User: A tyrosine on a helix of my target lies within reach of two loops of a nanobody. The target is a YdhG-like domain-containing protein from Bacteroidota, possibly just one domain of it.

Target sequence: MAQMSVNDILARYDEKIALLASQLRKFILDELKDIREIPDDSANIIGYGYGTGYKDMICTILLSKKGVKLGFYKGSELPDPNNILIGTGKIHRFAEIKSAPGIADPALKKMLIAAVAAHKKRQA

Starting nanobody: EVQLVESGGGLVQAGGSLRLSCAASGSDDIPVIMGWYRQAPGKQRVVVASITLAEETDYSNSVKGRFTISRDNAKNTVYLQMNSLKPEDTAVYYCWLSLFNGEDYWGQGTQVTVSS

Modelled complex:
């Protein structure tokens, strides 16, 4: 089941994309204590949540040859005062991660905190 | 539970075009990957094209340059534009998707027949 490691997924991408995703990964793990890390090699996604299904996810690292995005489950419902979220789906939104300084943007940390709060509210 | 509804198949002359659609319903979860498989008479079901949530596409060699996959996440719908169709493209085409760390789902299939 979990045969593919995060490092195996990252190795599919060039050095710049892999490094940026690694930096984002470290940021997520530092900010969200005890969160589960679940790689999905079919779509080159690394999920972070307090469960194993997509509806339990707080956020996801989305990799492609074009770059790195941070996805938010039900991101359309999250407060986004700094307009960092994009996407056209009904519920999914993401932030583009273009560089390491972008990871340090306080708006991103605030979004992670909001996503955890929203998750707690959905646990009824 | 996820339900897949395919449309757009049919009979077409060689050189023609068809556009397949497949809409997913029954779950708020977004598919992390969607795609199309096909099964020609007497053969195994094989991948035709796939597209990830990050919009990364992959095509079998036999359809590259002729087929284009796209997805509309607002509608949870995947499309397959099939151009320059050949008799060897004749098959039942199956829509397919996977949810994050979850099950795969398959459509019932739609027949595509390309006459020479």
């Amino acid at each position: 089941m979990a045969q593919m490691s995060v490092n195996d997924i990252l190795a599919r991408y060039d050095e710049k994309i892999a490094l940026l995703a690694s930096q984002l990964r470290k940021f997520i793990l530092d900010e969200l204590k005890d969160i589960r890390e679940i790689p999905d090699d079919s779509a080159n996604i690394i999920g972070y949540g307090y469960g194993t299904g997509y509806k339990d996810m707080i956020c996801t690292i989305l990799l492609s040859k074009k770059g790195v995005k941070l996805g938010f489950y039900k991101g359309s419902e999250l407060p986004d005062p700094n307009n960092i979220l994009i996407g056209t789906g009904k519920i999914h939104r993401f932030a583009e991660i273009k560089s390491a300084p972008g990871i340090a943007d306080p708006a991103l940390k605030k979004m992670l905190i909001a996503a955890v709060a929203a998750h707690k509210k959905r646990q009824a | 539970e996820v339900q897949l509804v395919e449309s757009g198949g049919g009979l077409v002359q060689a050189g023609g075009s068809l556009r397949l659609s497949c809409a997913a319903s029954g779950s708020d979860d977004i598919p992390v990957i969607m795609g199309w498989y096909r099964q020609a008479p007497g053969k195994q079901r094989v991948v035709v094209a796939s597209i990830t949530l990050a919009e990364e596409t992959d095509y079998s060699n036999s359809v590259k340059g002729r087929f284009t996959i796209s997805r509309d996440n607002a509608k949870n719908t995947v499309y397959l534009q099939m151009n320059s169709l050949k008799p060897e493209d004749t098959a039942v085409y199956y829509c397919w998707l996977s949810l994050f760390n979850g099950e795969d789902y398959w459509g019932q299939g739609t027949q595509v027949t390309v006459s020479s």

How does the nanobody sit?

Advisor: That tyrosine is target Y54, numbering each chain sequentially, and it meets binder D29 and I30 in CDR1 and F100 in CDR3. Nearby, target A43 and I45 lie against binder V32. Nothing here is measured: all structures and effects on binding are a model's predictions.

User: What does D29Y/L53D do to the nanobody?

Advisor: It brings a large predicted loss. D29 rests against target Y54, and L53 in CDR2 against target I45 and L62. The mutant cannot be placed reliably, so its contacts are unknown, but a charge beside those hydrophobic residues is plausibly costly.

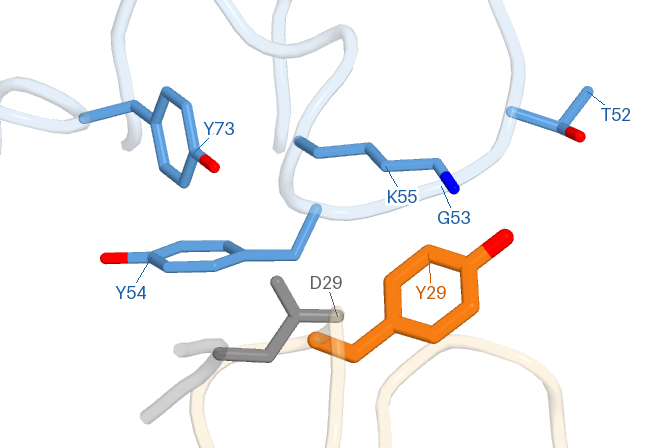
D29Y overlaid on the earlier pose near target Y54, K55 and Y73, with the old side chain gray, the new one orange and target residues blue. Each close-up shows one of several predicted models, with close polar atoms joined by dashes; the text counts only contacts that most of the models share.

User: And L53Y/F100L?

Advisor: Again the predicted loss is large, with no dependable binding mode. F100 spreads across target I38, D40, I45, G47, Y54 and M57. Leucine may cover that surface less well, while tyrosine may be too bulky for L53's place.

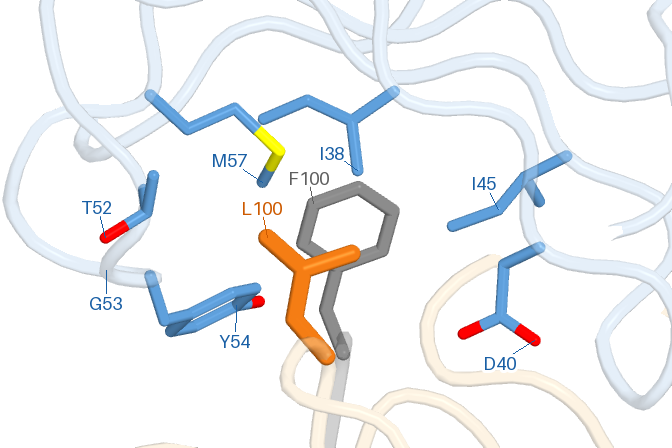
F100L among target I38, I45, Y54 and M57.

User: What about V32I/F100M?

Advisor: That is a predicted loss, and the mutant's placement is uncertain. Both positions stay hydrophobic, so shape may matter: isoleucine adds bulk against target A43 and I45, and methionine swaps a flat ring for a flexible chain.

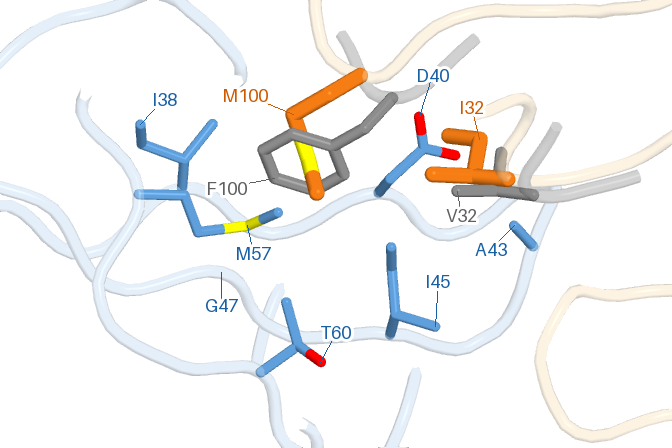
V32I and F100M near target A43, I45 and M57.

User: How does A54F/N101S fare?

Advisor: The model predicts a large loss. Binder A54 only grazes target L63 and S64, while N101 touches target I38 and hydrogen-bonds to the backbone of target T52. Phenylalanine might crowd the edge, or serine fall short, but there is no trustworthy pose to check.

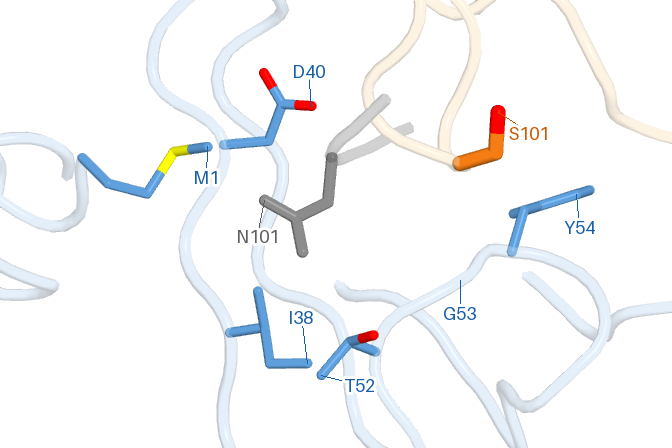
N101S overlaid on the earlier pose near target I38, T52 and Y54.

User: What happens with D28E/F100Y?

Advisor: A predicted loss follows, again without a settled pose. Binder D28 merely brushes target I91, so its contacts explain little. Tyrosine keeps the ring at 100 but adds a hydroxyl, which may sit poorly on a largely nonpolar patch.

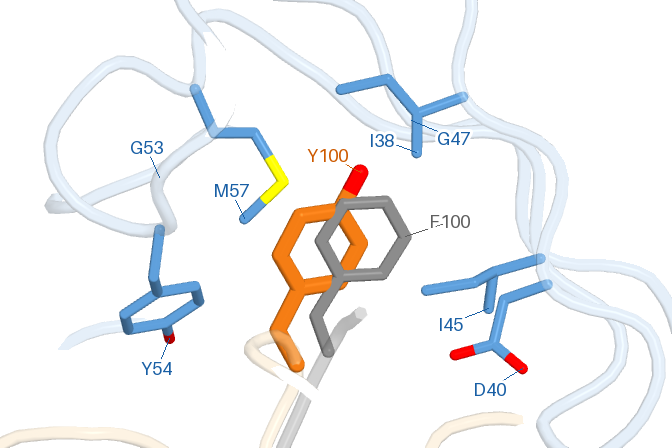
F100Y near target I38, I45, Y54 and M57.

User: And I33V/T52S in the binder?

Advisor: This mutant shows a predicted loss and no clear docking. I33 skims target S42, and binder T52 leans on target A43. Each mutation removes a methyl group, perhaps loosening the fit there.

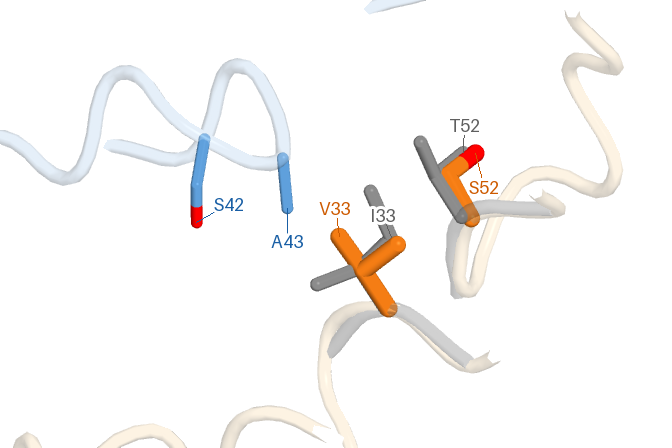
I33V and T52S overlaid on the earlier pose beside target S42 and A43.

User: What of V32P/L53S/F100A?

Advisor: The predicted loss is large, and the model cannot seat the mutant with confidence. All three original side chains touch target I45, so the mutations probably strip away much of its hydrophobic cover.

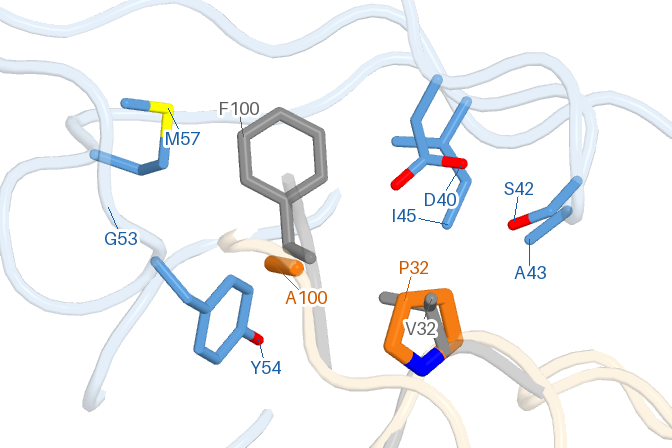
V32P and F100A near target A43, I45 and Y54.

User: How about T52S/L99M?

Advisor: It gives a predicted loss, with the pose unresolved. Binder L99 has no lasting contact with the target, whereas binder T52 meets target A43. Both mutants carrying T52S lose, suggesting that the methyl is useful, though neither tests it alone.

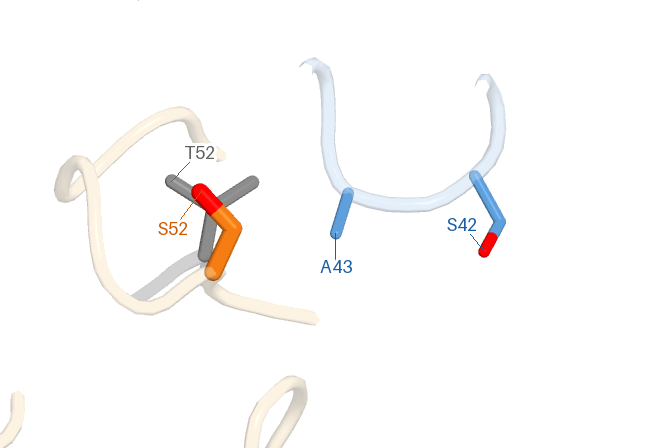
Binder T52S beside target S42 and A43.

User: What does I30P/D104K do?

Advisor: It yields a large predicted gain and becomes the working design. The nanobody shifts: where I30 lay against target Y54 and H92, P30 only grazes target T88 and G89. Binder D28 now lies along target K90 and I91, bonding backbone to backbone with K90, and D29 leaves Y54 to hydrogen-bond with the backbone of target I91 and H92. Binder F100 gives up target I38 and D40.

Proline may stiffen CDR1 in a useful shape. Position 104 has no steady contact before or after, but its charge reversal could still contribute.

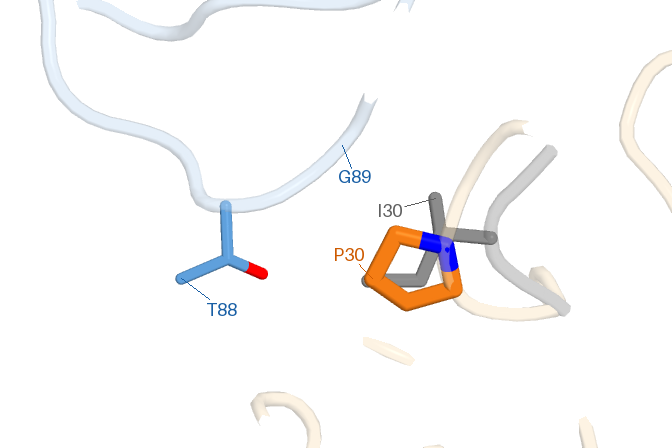
I30P near target T88 and G89, with the earlier binder overlaid on the mutant's pose.

User: From there, what about D29S/N101F?

Advisor: The result is a predicted loss. F101 extends the asparagine's contact with target Y54 to target I38, T52, G53 and M57. However, the pose moves, S29 trades the aspartate's backbone hydrogen bonds for contact with Y54, and D28 lets go of target K90. The wider packing apparently does not compensate.

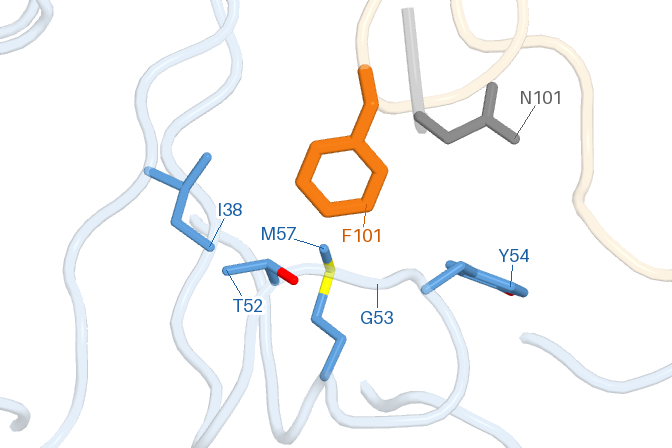
N101F near target I38, Y54 and M57, with the earlier binder overlaid on the mutant's pose.

User: And D28W/D29V?

Advisor: A large loss is predicted, and no reliable pose emerges. The two aspartates hold the target loop from G89 to H92. Valine cannot make side-chain hydrogen bonds, and tryptophan may be too large beside target K90.

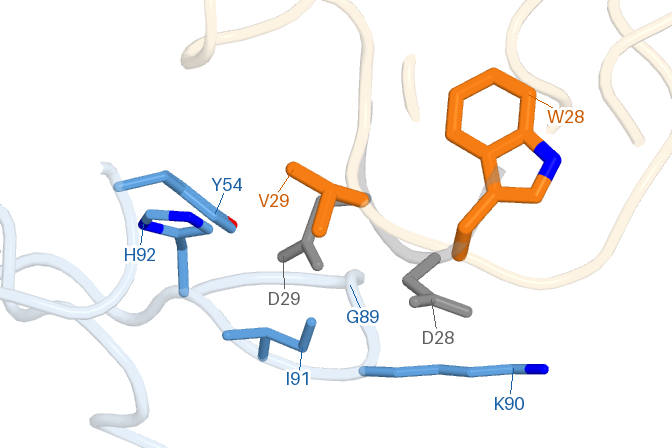
D28W and D29V overlaid on the earlier pose near target K90, I91 and H92.

User: How does D28H/N101Y come out?

Advisor: It comes out as a large predicted loss. Y101 reaches target G53 and M57 as well as Y54, but the binder shifts, H28 loses the aspartate's hold on target K90 and I91, and binder E56 loses a salt bridge to target K65. Those polar links may outweigh the added packing.

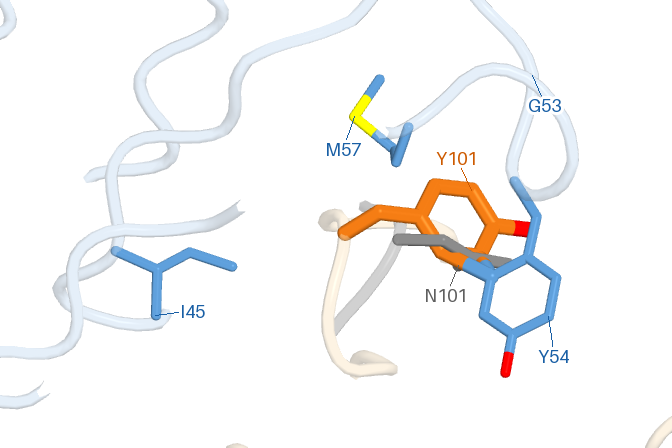
N101Y near target G53, Y54 and M57, with the earlier binder overlaid on the mutant's pose.

User: What about V32W/I33S/F100Y?

Advisor: Here too the predicted loss is large. W32 keeps target A43 and I45 and adds target T60, while S33 skims target S42 as isoleucine does. In this working design F100 touches target Y54, H92 and F94, and Y100 drops F94. Such modest contact changes hardly explain the size of the loss.

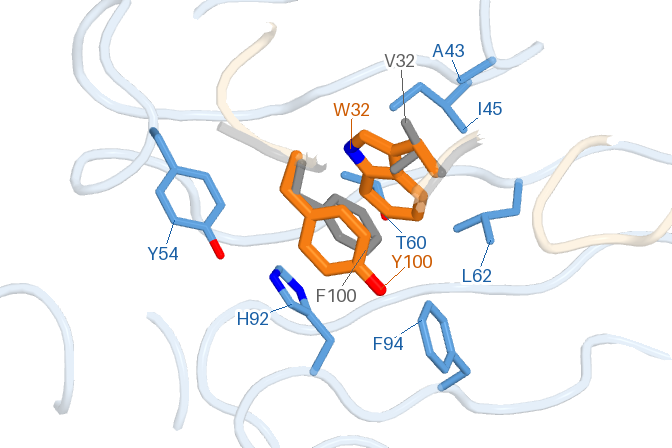
V32W and F100Y near target A43, I45, Y54 and H92.

User: And D29F/S98R/N101R?

Advisor: These bring a predicted gain, and the working design takes on all three. In a shifted pose, F29 leaves the target loop around I91 for target Y54, K55 and Y73. R98, where serine had no steady contact, forms a salt bridge with target D40 and a hydrogen bond to target S42. R101 moves from Y54 to target I38 and D40, hydrogen-bonding to the backbone of target P39 and, through its own backbone, to D40.

Binder E56 also gains hydrogen bonds to target Y13 and N44, although D28 loses its backbone bond to target K90. Arginines around an aspartate and a ring against a tyrosine both make chemical sense, but their shares cannot be separated.

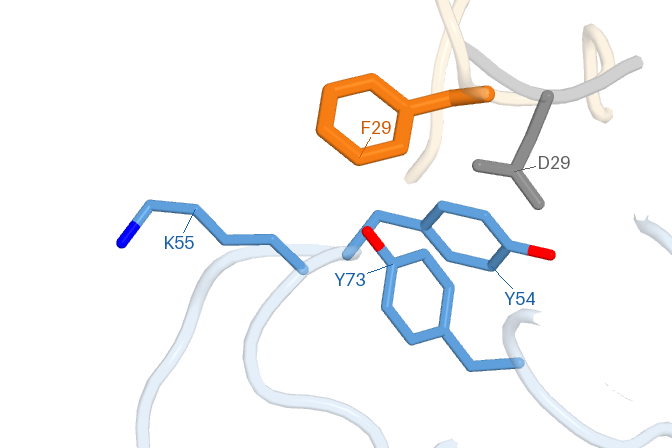
D29F near target Y54, K55 and Y73, with the earlier binder overlaid on the mutant's pose.

User: What does F29V/L53T/R98V do?

Advisor: It causes a large predicted loss and leaves the placement in doubt. The ring against target Y54 goes, as does the charge paired with target D40. Binder L53 touches target I45, L62 and H92 only lightly by now, so the other two mutations are likelier causes.

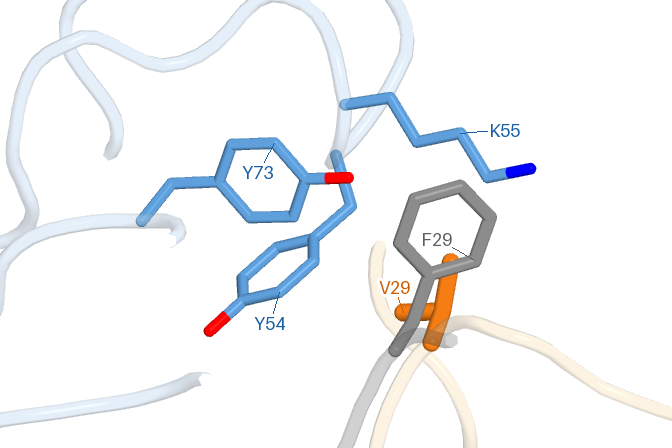
F29V near target Y54, K55 and Y73.

User: How about I33V/L99Y?

Advisor: The model predicts a gain, and both mutations join the working design. V33 settles against target A43, whereas I33 only brushes target S42. Y99, like the leucine, just grazes target D40. The new contact may help, but I33V also appears in the earlier loss with T52S, so any benefit seems to depend on context.

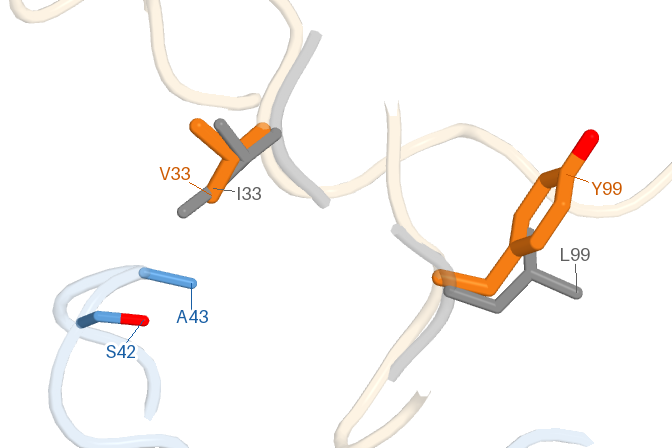
I33V and L99Y, with target S42 and A43 drawn.

User: And D28Q/V32L?

Advisor: That pair produces a large predicted loss. D28 has a salt bridge to target K90 in the working design, which neutral glutamine cannot keep. L32 still meets target A43 and I45, but binder F100 loses I45 and R101 loses its bond to target P39, so the larger side chain may be nudging CDR3 aside.

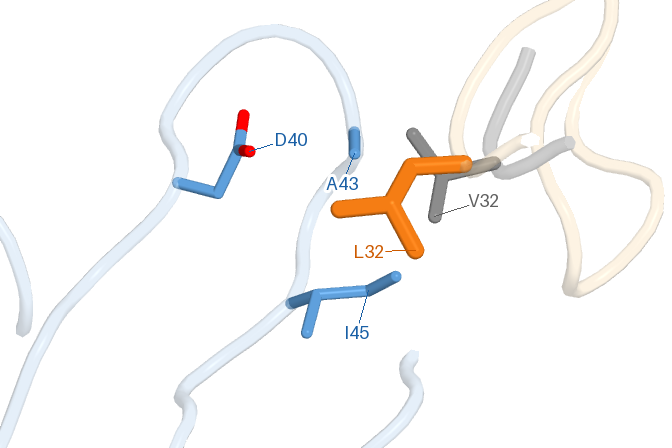
V32L near target D40, A43 and I45.

User: What happens with D28P/E56F?

Advisor: Predicted binding suffers a large loss. P28 gives up the salt bridge to target K90 and scarcely reaches target I91. F56 lies against target Y13, N44, L63 and S64 but cannot make the glutamate's hydrogen bonds to Y13 and N44. Nonpolar contact seems a poor substitute here.

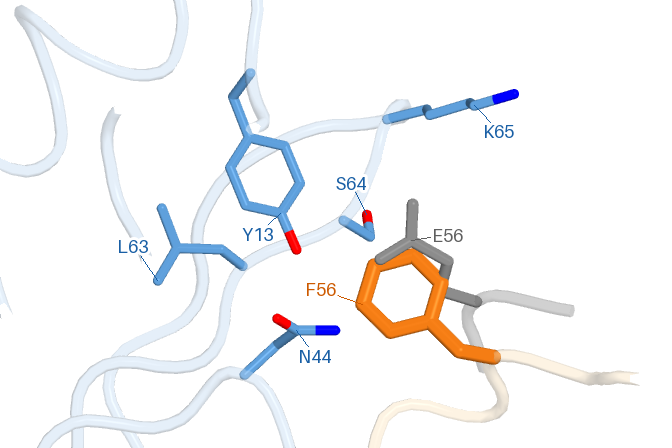
E56F near target Y13, N44, L63 and S64.

User: What about T52I/R101W?

Advisor: The outcome is a large predicted loss. Binder I52 keeps target A43 and adds target N44, but W101 retains only target I38, losing the arginine's hydrogen bonds to target P39 and D40. Binder P30 also slips off target Y54. The missing polar bonds are a plausible cause, though isoleucine may crowd its site too.

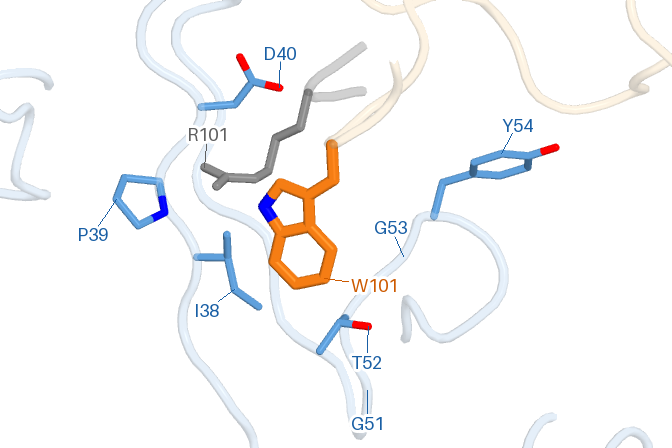
R101W near target I38, P39 and D40.

User: Which design is best overall, and what does this target want?

Advisor: The best carries D29F/I30P/I33V/S98R/L99Y/N101R/D104K, a large predicted gain over the start, with a confidently modelled interface.

Its sequence: EVQLVESGGGLVQAGGSLRLSCAASGSDFPPVVMGWYRQAPGKQRVVVASITLAEETDYSNSVKGRFTISRDNAKNTVYLQMNSLKPEDTAVYYCWLRYFRGEKYWGQGTQVTVSS

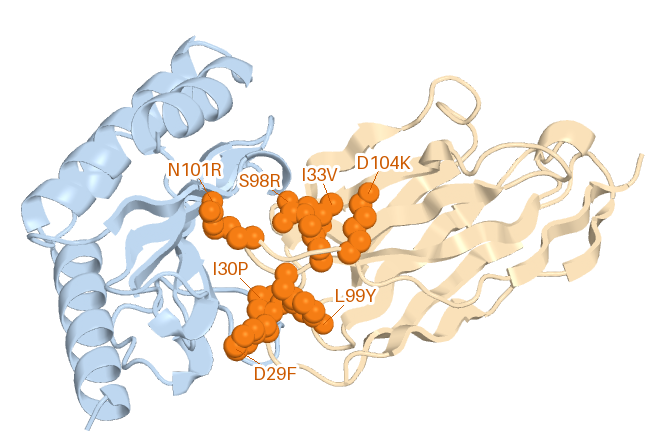
The final complex, with the target pale blue, the binder pale orange and side chains that differ from the start as orange spheres.

The predictions favor a hydrophobic center with polar anchors around it, though no mutation is tested alone. Binder F100 covers target I38, I45, Y54 and M57, while F29 and P30 also meet Y54. Compact side chains, binder V32, V33 and T52, suit target A43.

Around that center, the model favors matched charges and hydrogen bonds: binder R98 and R101 at target D40, binder D28 at target K90, and binder E56 at target Y13 and N44.

It disfavors the mutants that replace F100 or L53, enlarge V32, resize binder T52 or give up D28. Above all, the predictions argue against trading a salt bridge or hydrogen bond at 56 or 101 for an aromatic ring, even one that touches more of the target.